Biochemist: The target is the small ribosomal subunit protein bS6 from an Anaerolineae bacterium, possibly one domain of it: MRTYELLYIIRPDLDEEGMASLVARVQGTIESLGGKVDGVIQTEPWGRRRLAYPISHFEEGFYVLCHFSLEPTRLAELERALKLTDGILRYLLTRRQA
The binder is a nanobody of 120 residues, and this is the starting design: EVQLVESGGGLVQAGGSLRLSCAASGFTGPILVMTWYRQAPGKEREWVAAIYSGGSTDYADSVKGRFTISRDNSKNTVYLQMNSLKPEDTAVYYCNVLARRSRSYLPFYWGQGTQVTVSS

This is the structural model for those sequences.
């Protein structure tokens, strides 16, 4: 079990319910793989920001930062699920070190 | 202080029904998602059902058609109506809340869980 940081960008045309649904889906995916989300998700300073390059015709996105723990052997499954999640434009997973 | 209190668990025979409740208190901002999870002994925590602030719902395939999540508009309380219970539904059921505390801060909160035991 190691601690990670997930930064992901949500398409900007979702309303609050759509954004919340996607955030909850990411949590559910992590939990289903035996991981744990810390219970804190920050959208600032990341918030809505202009993208350096358009993604799927979007020039803005909502940036979300999530801290979680997961067995390293389950990371590939998490990444596969994130790539298949409609509404996530881009993501970055990094390992946190204590 | 934020609190989530699950109740309604117990022992029931297969084919029976239970209704779980999760009472939420101490929130200063809106509750965006209320979710039921469960964890059976020796298994990972399993997502079960969610209800969103706009009233839409989602269910895991294993419970679809048997479980119904609902919300009392006058209370910050979510319910899980569990019908046609099976021994494999035996687990501790946890309530989870995604809330907005500020423009940029969406904390998750967990309850302590309520035991559901389904005997054959």
């Amino acid at each position: 079990m190691r601690t990670y940081e997930l930064l992901y960008i949500i398409r900007p045309d979702l309303d609050e319910e759509g954004m919340a649904s996607l955030v909850a889906r990411v949590q559910g995916t992590i939990e289903s793989l035996g991981g744990k989300v810390d219970g804190v998700i920050q959208t600032e300073p990341w918030g809505r920001r202009r993208l350096a390059y358009p993604i799927s015709h979007f020039e803005e996105g909502f940036y979300v930062l999530c801290h979680f723990s997961l067995e390293p052997t389950r990371l590939a499954e998490l990444e596969r699920a994130l790539k298949l999640t409609d509404g996530i434009l881009r993501y970055l997973l990094t390992r946190r070190q204590a | 202080e934020v609190q989530l209190v699950e109740s309604g668990g117990g022992l029931v025979q297969a084919g029976g029904s239970l209704r779980l409740s999760c009472a939420a208190s101490g929130f200063t901002g809106p509750i965006l998602v209320m979710t039921w999870y469960r964890q059976a002994p020796g298994k990972e925590r399993e997502w079960v059902a969610a209800i969103y602030s706009g009233g839409s719902t989602d269910y895991a395939d294993s419970v679809k058609g048997r479980f119904t999540i609902s919300r009392d508009n006058s209370k910050n309380t979510v319910y899980l109506q569990m019908n046609s219970l099976k021994p494999e539904d035996t687990a501790v059921y946890y309530c989870n809340v995604l809330a907005r505390r500020s423009r940029s801060y969406l904390p998750f909160y967990w309850g302590q869980g309520t035991q559901v035991t389904v005997s054959s």
Both chains are numbered sequentially from the first residue shown. Where on the target does the binder sit?

Structural biologist: Mostly along one helix, from Glu16 to Leu33, and on the neighbouring strand residues Val37 and Val40 to Gln42. The helix offers small or nonpolar residues such as Ala20, Val23 and Ala24, flanked by acidic Glu16, Glu17 and Glu31. Every structure and every outcome discussed here is a computer prediction; nothing has been measured.

Biochemist: The first mutant combines Tyr52→His in CDR2 with Leu98→Ser in CDR3. How does it compare with the starting design?

Structural biologist: Predicted affinity is far lower, so the starting design remains the current lead. There, Tyr52 packs against target Glu17 and Ser21, while Leu98 packs against Ala20 and Val23. The mutant has no reliable modelled arrangement, so its new contacts can't be read. Serine is probably too small and polar to replace leucine on that nonpolar patch, but the histidine could share the blame.

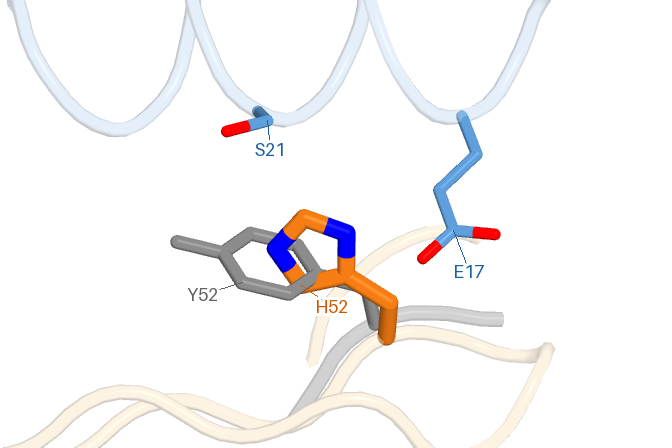
Tyr52→His, with the old side chain in gray, the new one in orange and target residues Glu17 and Ser21 in blue, laid onto the earlier design's pose. In every panel, a dashed line is a polar contact in that particular model; the text counts only contacts that most of the models share.

Biochemist: Next, Ser56→Arg in CDR2 is paired with Tyr105→Ile in CDR3.

Structural biologist: This mutant has higher predicted affinity and becomes the current lead. Ser56 had a hydrogen bond to target Glu17; Arg56 forms a salt bridge with it and a hydrogen bond to Ser21. Tyr105 packed on Val40, whereas Ile105 makes only light contact with Val40, Ile41 and Gln42. Nearby, Leu106 gains packing on Ile41. A positive side chain facing an acidic one is a plausible source of the gain, though the pair doesn't separate the two contributions.

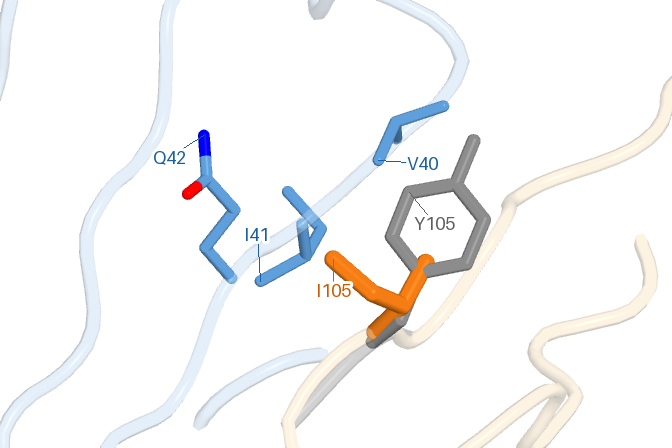
Tyr105→Ile beside target residues Val40, Ile41 and Gln42.

Biochemist: Val33→Asp, in CDR1, is tried alone on that lead.

Structural biologist: Predicted affinity drops greatly, and the lead is unchanged. Val33 packs on target Ala20 in the lead; with aspartate, the model can't settle on a binding arrangement. Because this is a single replacement, the loss belongs to it. The likely reason is that a charged group is costly against a nonpolar surface.

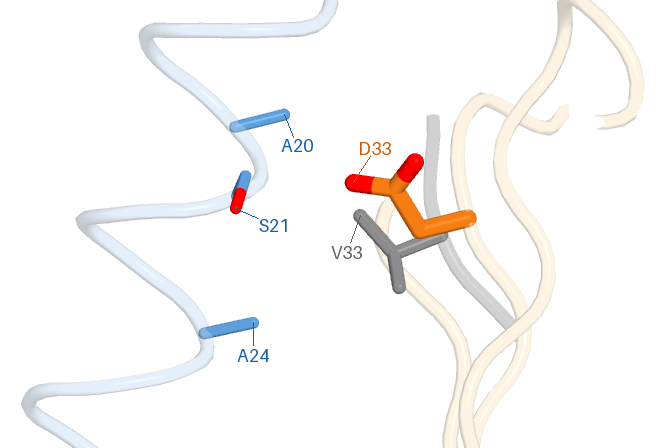
Val33→Asp near target residues Ala20, Ser21 and Ala24, laid onto the earlier design's pose.

Biochemist: What about Leu32→Ile in CDR1 together with Tyr52→Phe in CDR2? Both look conservative.

Structural biologist: Even so, predicted affinity is far lower, and the current lead stays. Leu32 packs on target Glu16 and Ala20, and Tyr52 on Glu17 and Ser21. Neither new side chain has a dependable modelled placement. Isoleucine branches differently from leucine, and phenylalanine lacks tyrosine's hydroxyl, but the lead's contacts don't show why such modest changes should cost so much.

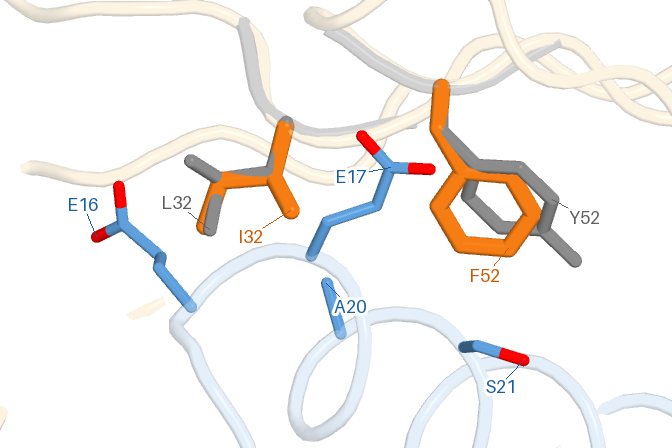
Leu32→Ile and Tyr52→Phe near target residues Glu16, Glu17, Ala20 and Ser21, laid onto the earlier design's pose.

Biochemist: Now two CDR3 replacements: Leu98→Glu and Arg100→His.

Structural biologist: The prediction is a much lower affinity, so nothing is carried forward. In the lead, Leu98 packs on target Ala20 and Val23, and Arg100 forms a salt bridge with Glu16. The mutant gives no trustworthy interface to compare. Together the replacements add a negative charge and weaken a positive one near an acidic residue, which probably hurts, but their separate shares are unknown.

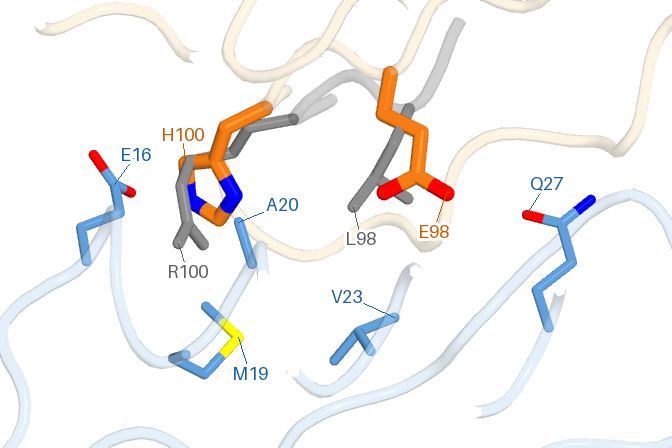
Leu98→Glu and Arg100→His near target residues Glu16, Met19, Ala20, Val23 and Gln27, laid onto the earlier design's pose.

Biochemist: Tyr52→Phe returns, this time with Arg103→Ser in CDR3.

Structural biologist: Again predicted affinity is far lower, and the lead holds its place. Tyr52 packs on target Glu17 and Ser21, as before, and Arg103 packs on Pro45. Both contacts become unreadable in the mutant. Serine is much shorter than arginine and would reach less far, but that alone hardly accounts for so large a loss. Tyr52→Phe has now failed in two different pairs, which casts suspicion on it without isolating it.

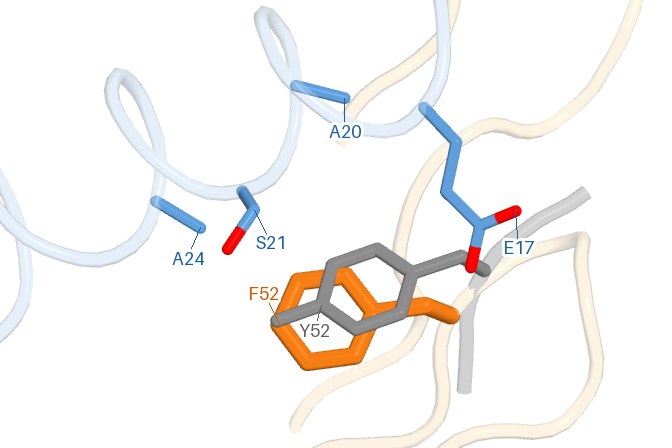
Tyr52→Phe near target residues Glu17, Ala20, Ser21 and Ala24.

Biochemist: The next mutant carries Gly54→Asp in CDR2 and Phe108→Met in CDR3.

Structural biologist: It falls far below the current lead in predicted affinity. Gly54 uses its backbone to hydrogen-bond target Glu17. Phe108 packs on Val23, Gln27, Val37, Gly39 and Ile41, and also makes a backbone-to-backbone hydrogen bond with Gly39. None of this can be confirmed in the mutant. Methionine has no aromatic ring to cover so broad a surface, which may matter, though the aspartate came with it.

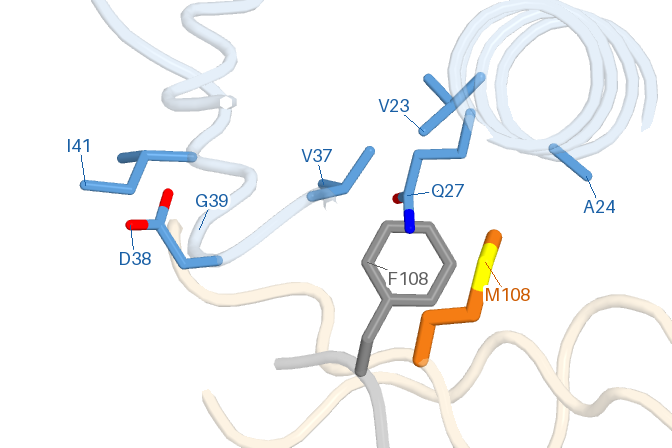
Phe108→Met near target residues Val23, Ala24, Gln27, Val37, Asp38, Gly39 and Ile41.

Biochemist: Back in CDR1, Leu32→Gly is combined with Val33→Glu.

Structural biologist: Predicted affinity is again far lower, and the lead stands. Leu32 packs on target Glu16 and Ala20, and Val33 on Ala20. The model finds no convincing position for the altered loop. Glycine offers no side chain to pack, and glutamate brings a charge to a nonpolar contact, so both probably contribute. Val33→Asp, tried alone, already showed how costly an acid is at position 33.

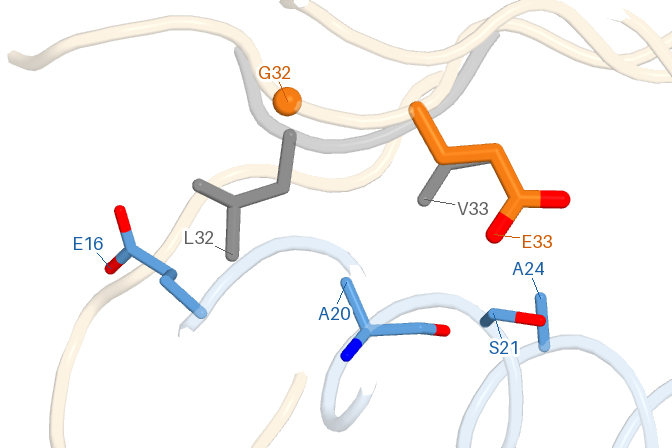
Leu32→Gly and Val33→Glu near target residues Glu16, Ala20, Ser21 and Ala24, laid onto the earlier design's pose.

Biochemist: Position 52 is changed on its own here: Tyr52→Asp.

Structural biologist: Predicted affinity is higher, and this mutant becomes the current lead. Asp52 keeps packing on target Glu17 but loses Ser21. Around it, Tyr37 gains a hydrogen bond to the backbone of Gly28, Ser53 gains one to Glu17, and Arg56 moves its salt bridge from Glu17 to Asp15, giving up its bond to Ser21. Gly54's backbone bond to Glu17 also goes. Two acids side by side would normally repel, so the benefit more likely comes from the rearranged neighbours than from Asp52's own contact.

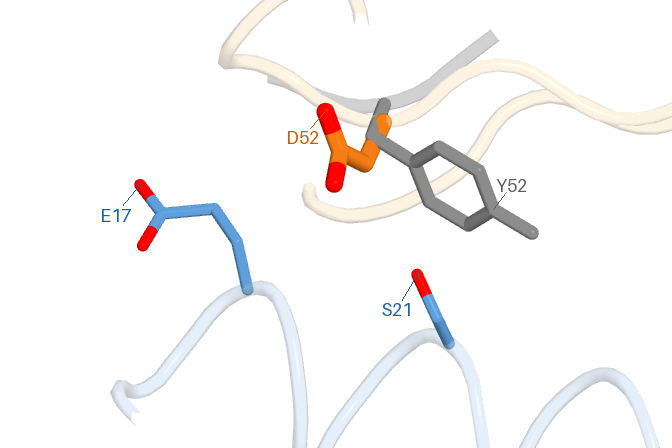
Tyr52→Asp near target residues Glu17 and Ser21.

Biochemist: Gly29→Phe, in CDR1, is also a single replacement.

Structural biologist: It brings a large drop in predicted affinity, so Asp52 remains in an unchanged lead. Gly29 has no lasting contact with the target, and the mutant has no dependable modelled interface. The contacts therefore don't explain the result. Perhaps the bulky ring disturbs the loop that presents Leu32 and Val33.

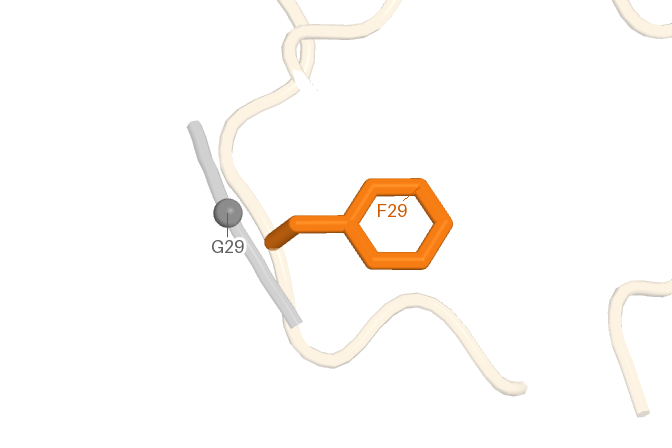
Gly29→Phe, with no target residue close enough to be drawn.

Biochemist: Next come Gly54→Ser in CDR2 and Pro107→Ala in CDR3.

Structural biologist: Together they raise predicted affinity, and the mutant is the new current lead. Ser54 only grazes target Glu17, just as Gly54 did. Ala107 loses Pro107's faint touch on Gly39 and Val40. The visible changes are next door: Leu106 gains a backbone-to-backbone hydrogen bond with Val40, and Phe108 gives up Asp38 and Gly39 for packing on Val23 and Ala24. Alanine constrains the backbone less than proline, which may let these neighbours settle better, but the serine's share is unresolved.

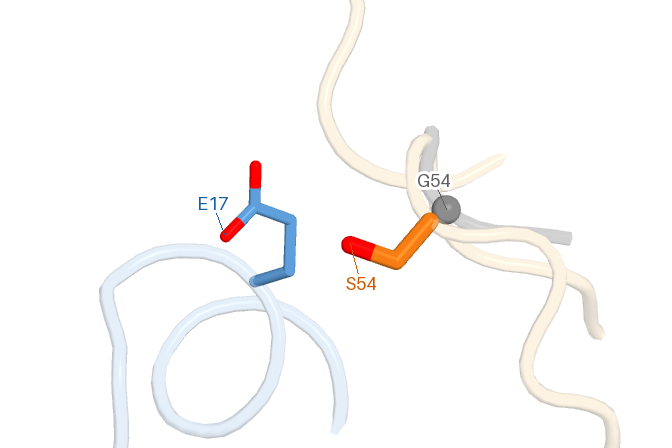
Gly54→Ser near target residue Glu17.

Biochemist: Two nonpolar replacements follow in CDR1: Leu32→Phe and Val33→Leu.

Structural biologist: Predicted affinity is far lower; the lead doesn't change. Leu32 packs on target Glu16 and Ala20, and Val33 on Ala20 and Ala24. Both replacements stay nonpolar, yet the modelled interface is lost. Both are also larger, so crowding against the small alanines is a reasonable inference for the pair.

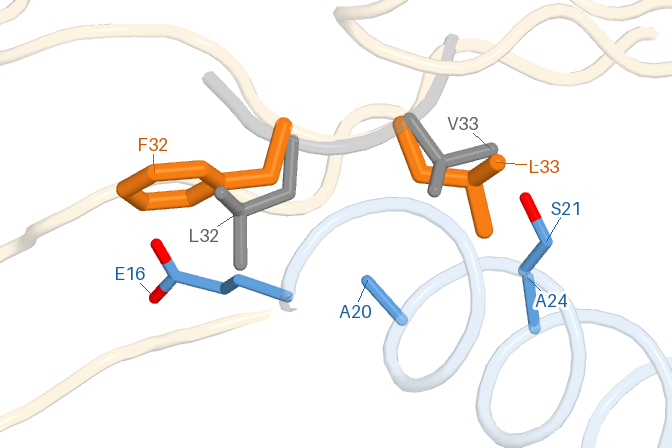
Leu32→Phe and Val33→Leu near target residues Glu16, Ala20, Ser21 and Ala24, laid onto the earlier design's pose.

Biochemist: Leu106→Lys, in CDR3, is tested alone.

Structural biologist: Predicted affinity is lower, though not drastically, and the lead is kept. Leu106 packs on target Val23 and Val40 and has a backbone-to-backbone hydrogen bond with Val40. Lys106 loses that packing and keeps only a backbone pairing, now with Ile41. Ser104's backbone pairing moves from Gln42 to Thr43, and Arg100 loses its hydrogen bond to Gln42. Phe108 exchanges packing on Val40 for packing on Ile41 and a backbone pairing with Gly39. A charged lysine is probably a poor substitute for leucine between two valines.

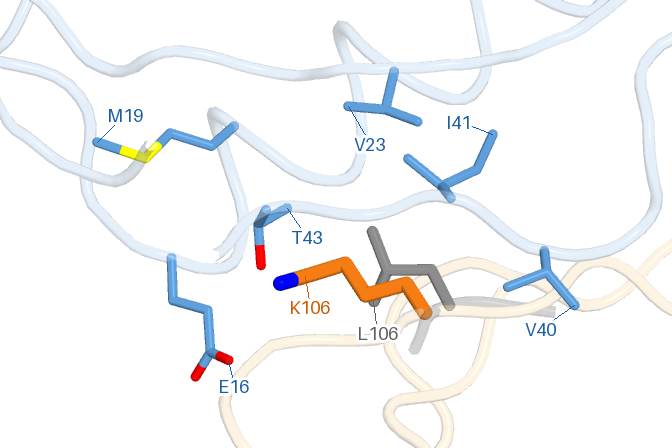
Leu106→Lys near target residues Glu16, Met19, Val23, Val40, Ile41 and Thr43.

Biochemist: Asp52→Tyr and Arg56→Ser restore the starting residues at both CDR2 positions.

Structural biologist: Predicted affinity is about the same, so the current lead stays as it is. Tyr52 packs on target Glu17 and Ser21 and hydrogen-bonds Ser21, while Ser56 merely brushes Glu17, losing Arg56's salt bridge with Asp15. Ser54 gains hydrogen bonds to Glu17 through both backbone and side chain. Against that, Tyr37 loses its bond to the Gly28 backbone and its packing on Glu31, and Val33 loses Ala24. The gains and losses appear to offset each other.

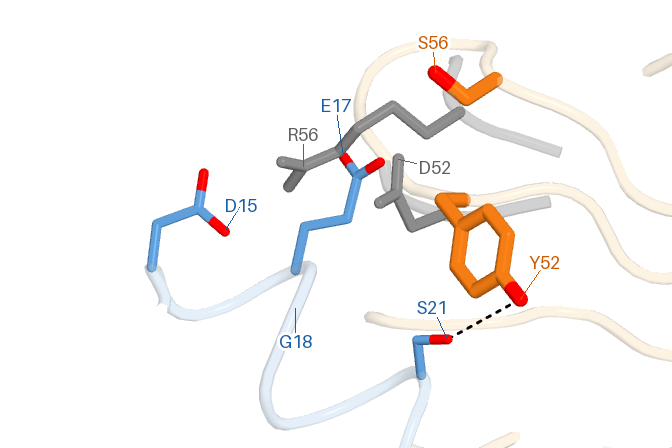
Asp52→Tyr and Arg56→Ser near target residues Asp15, Glu17, Gly18 and Ser21.

Biochemist: Then Ser54→Asn in CDR2 is joined by Phe108→Leu in CDR3.

Structural biologist: The result is lower predicted affinity, and the lead survives. Asn54 does better locally, packing on target Glu17 and hydrogen-bonding it. Leu108, however, keeps only Gln27 of Phe108's contacts with Val23, Ala24, Gln27, Val37 and Val40. The whole binder shifts: Trp110 gains a hydrogen bond to Glu31, but Leu32 loses Glu16, and Tyr37 loses Gly28's backbone and Glu31. Leucine's smaller, non-aromatic side chain probably covers too little here, though the pair leaves some doubt.

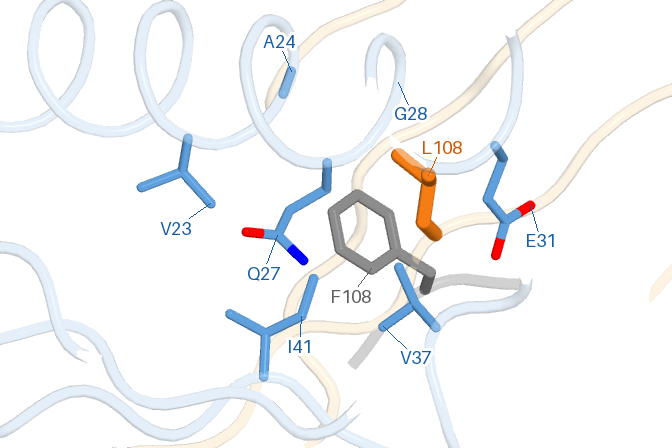
Phe108→Leu near target residues Val23, Ala24, Gln27, Gly28, Glu31, Val37 and Ile41.

Biochemist: And Asn96→Leu with Leu98→Tyr, both in CDR3?

Structural biologist: Predicted affinity is far lower, and the lead is retained. Asn96 just touches target Gln27, while Leu98 packs on Ala20 and Val23. The mutant's contacts can't be modelled with confidence. Tyrosine is larger and more polar than leucine, so it may not fit that patch, but Asn96→Leu can't be excluded as a cause.

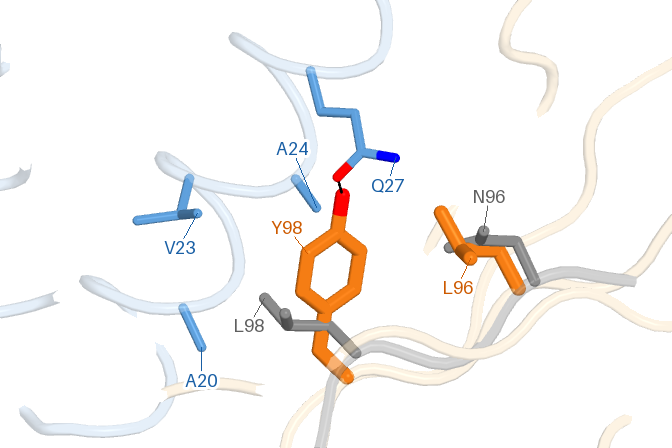
Asn96→Leu and Leu98→Tyr near target residues Ala20, Val23, Ala24 and Gln27.

Biochemist: Which design is best overall, then?

Structural biologist: The one carrying Tyr52→Asp, Gly54→Ser, Ser56→Arg, Tyr105→Ile and Pro107→Ala. Its predicted affinity is far higher than the starting design's, and its modelled interface is confident. The final sequence is: EVQLVESGGGLVQAGGSLRLSCAASGFTGPILVMTWYRQAPGKEREWVAAIDSSGRTDYADSVKGRFTISRDNSKNTVYLQMNSLKPEDTAVYYCNVLARRSRSILAFYWGQGTQVTVSS

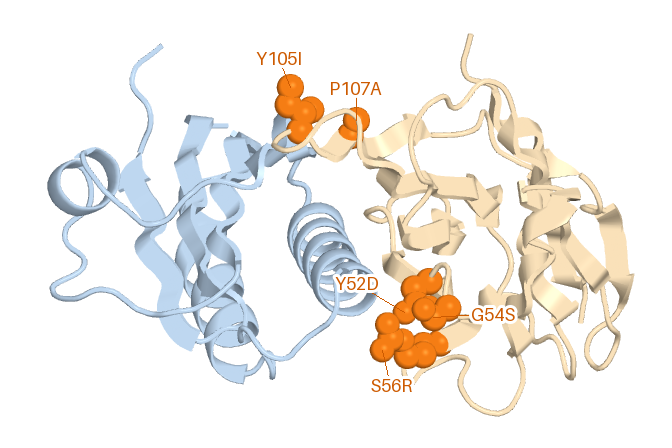
The whole final complex, with the target in pale blue, the binder in pale orange and the side chains that differ from the start as orange spheres.

Biochemist: What does this target want from a binder?

Structural biologist: The predictions favor a compact nonpolar core against the helix. Val33 should stay small and uncharged: aspartate alone is very damaging, and glutamate and leucine fail in pairs. Leucine is the best residue seen at 32 and 98, where every substitute fails, though always alongside another replacement. Position 106 also favors leucine over lysine, and 108 seems to need phenylalanine's broad ring, since methionine and leucine both do worse in pairs.

Around that core, charge helps when it is matched. Arg100 faces target Glu16, and Arg56 can reach acidic Glu17 or Asp15, although position 56 was never tested alone. Position 52 depends on its surroundings: aspartate improves the prediction by itself, yet tyrosine with Ser56 does about as well. The main things to avoid are acids at 33, lysine at 106, and bulk at Gly29, which matters even without touching the target.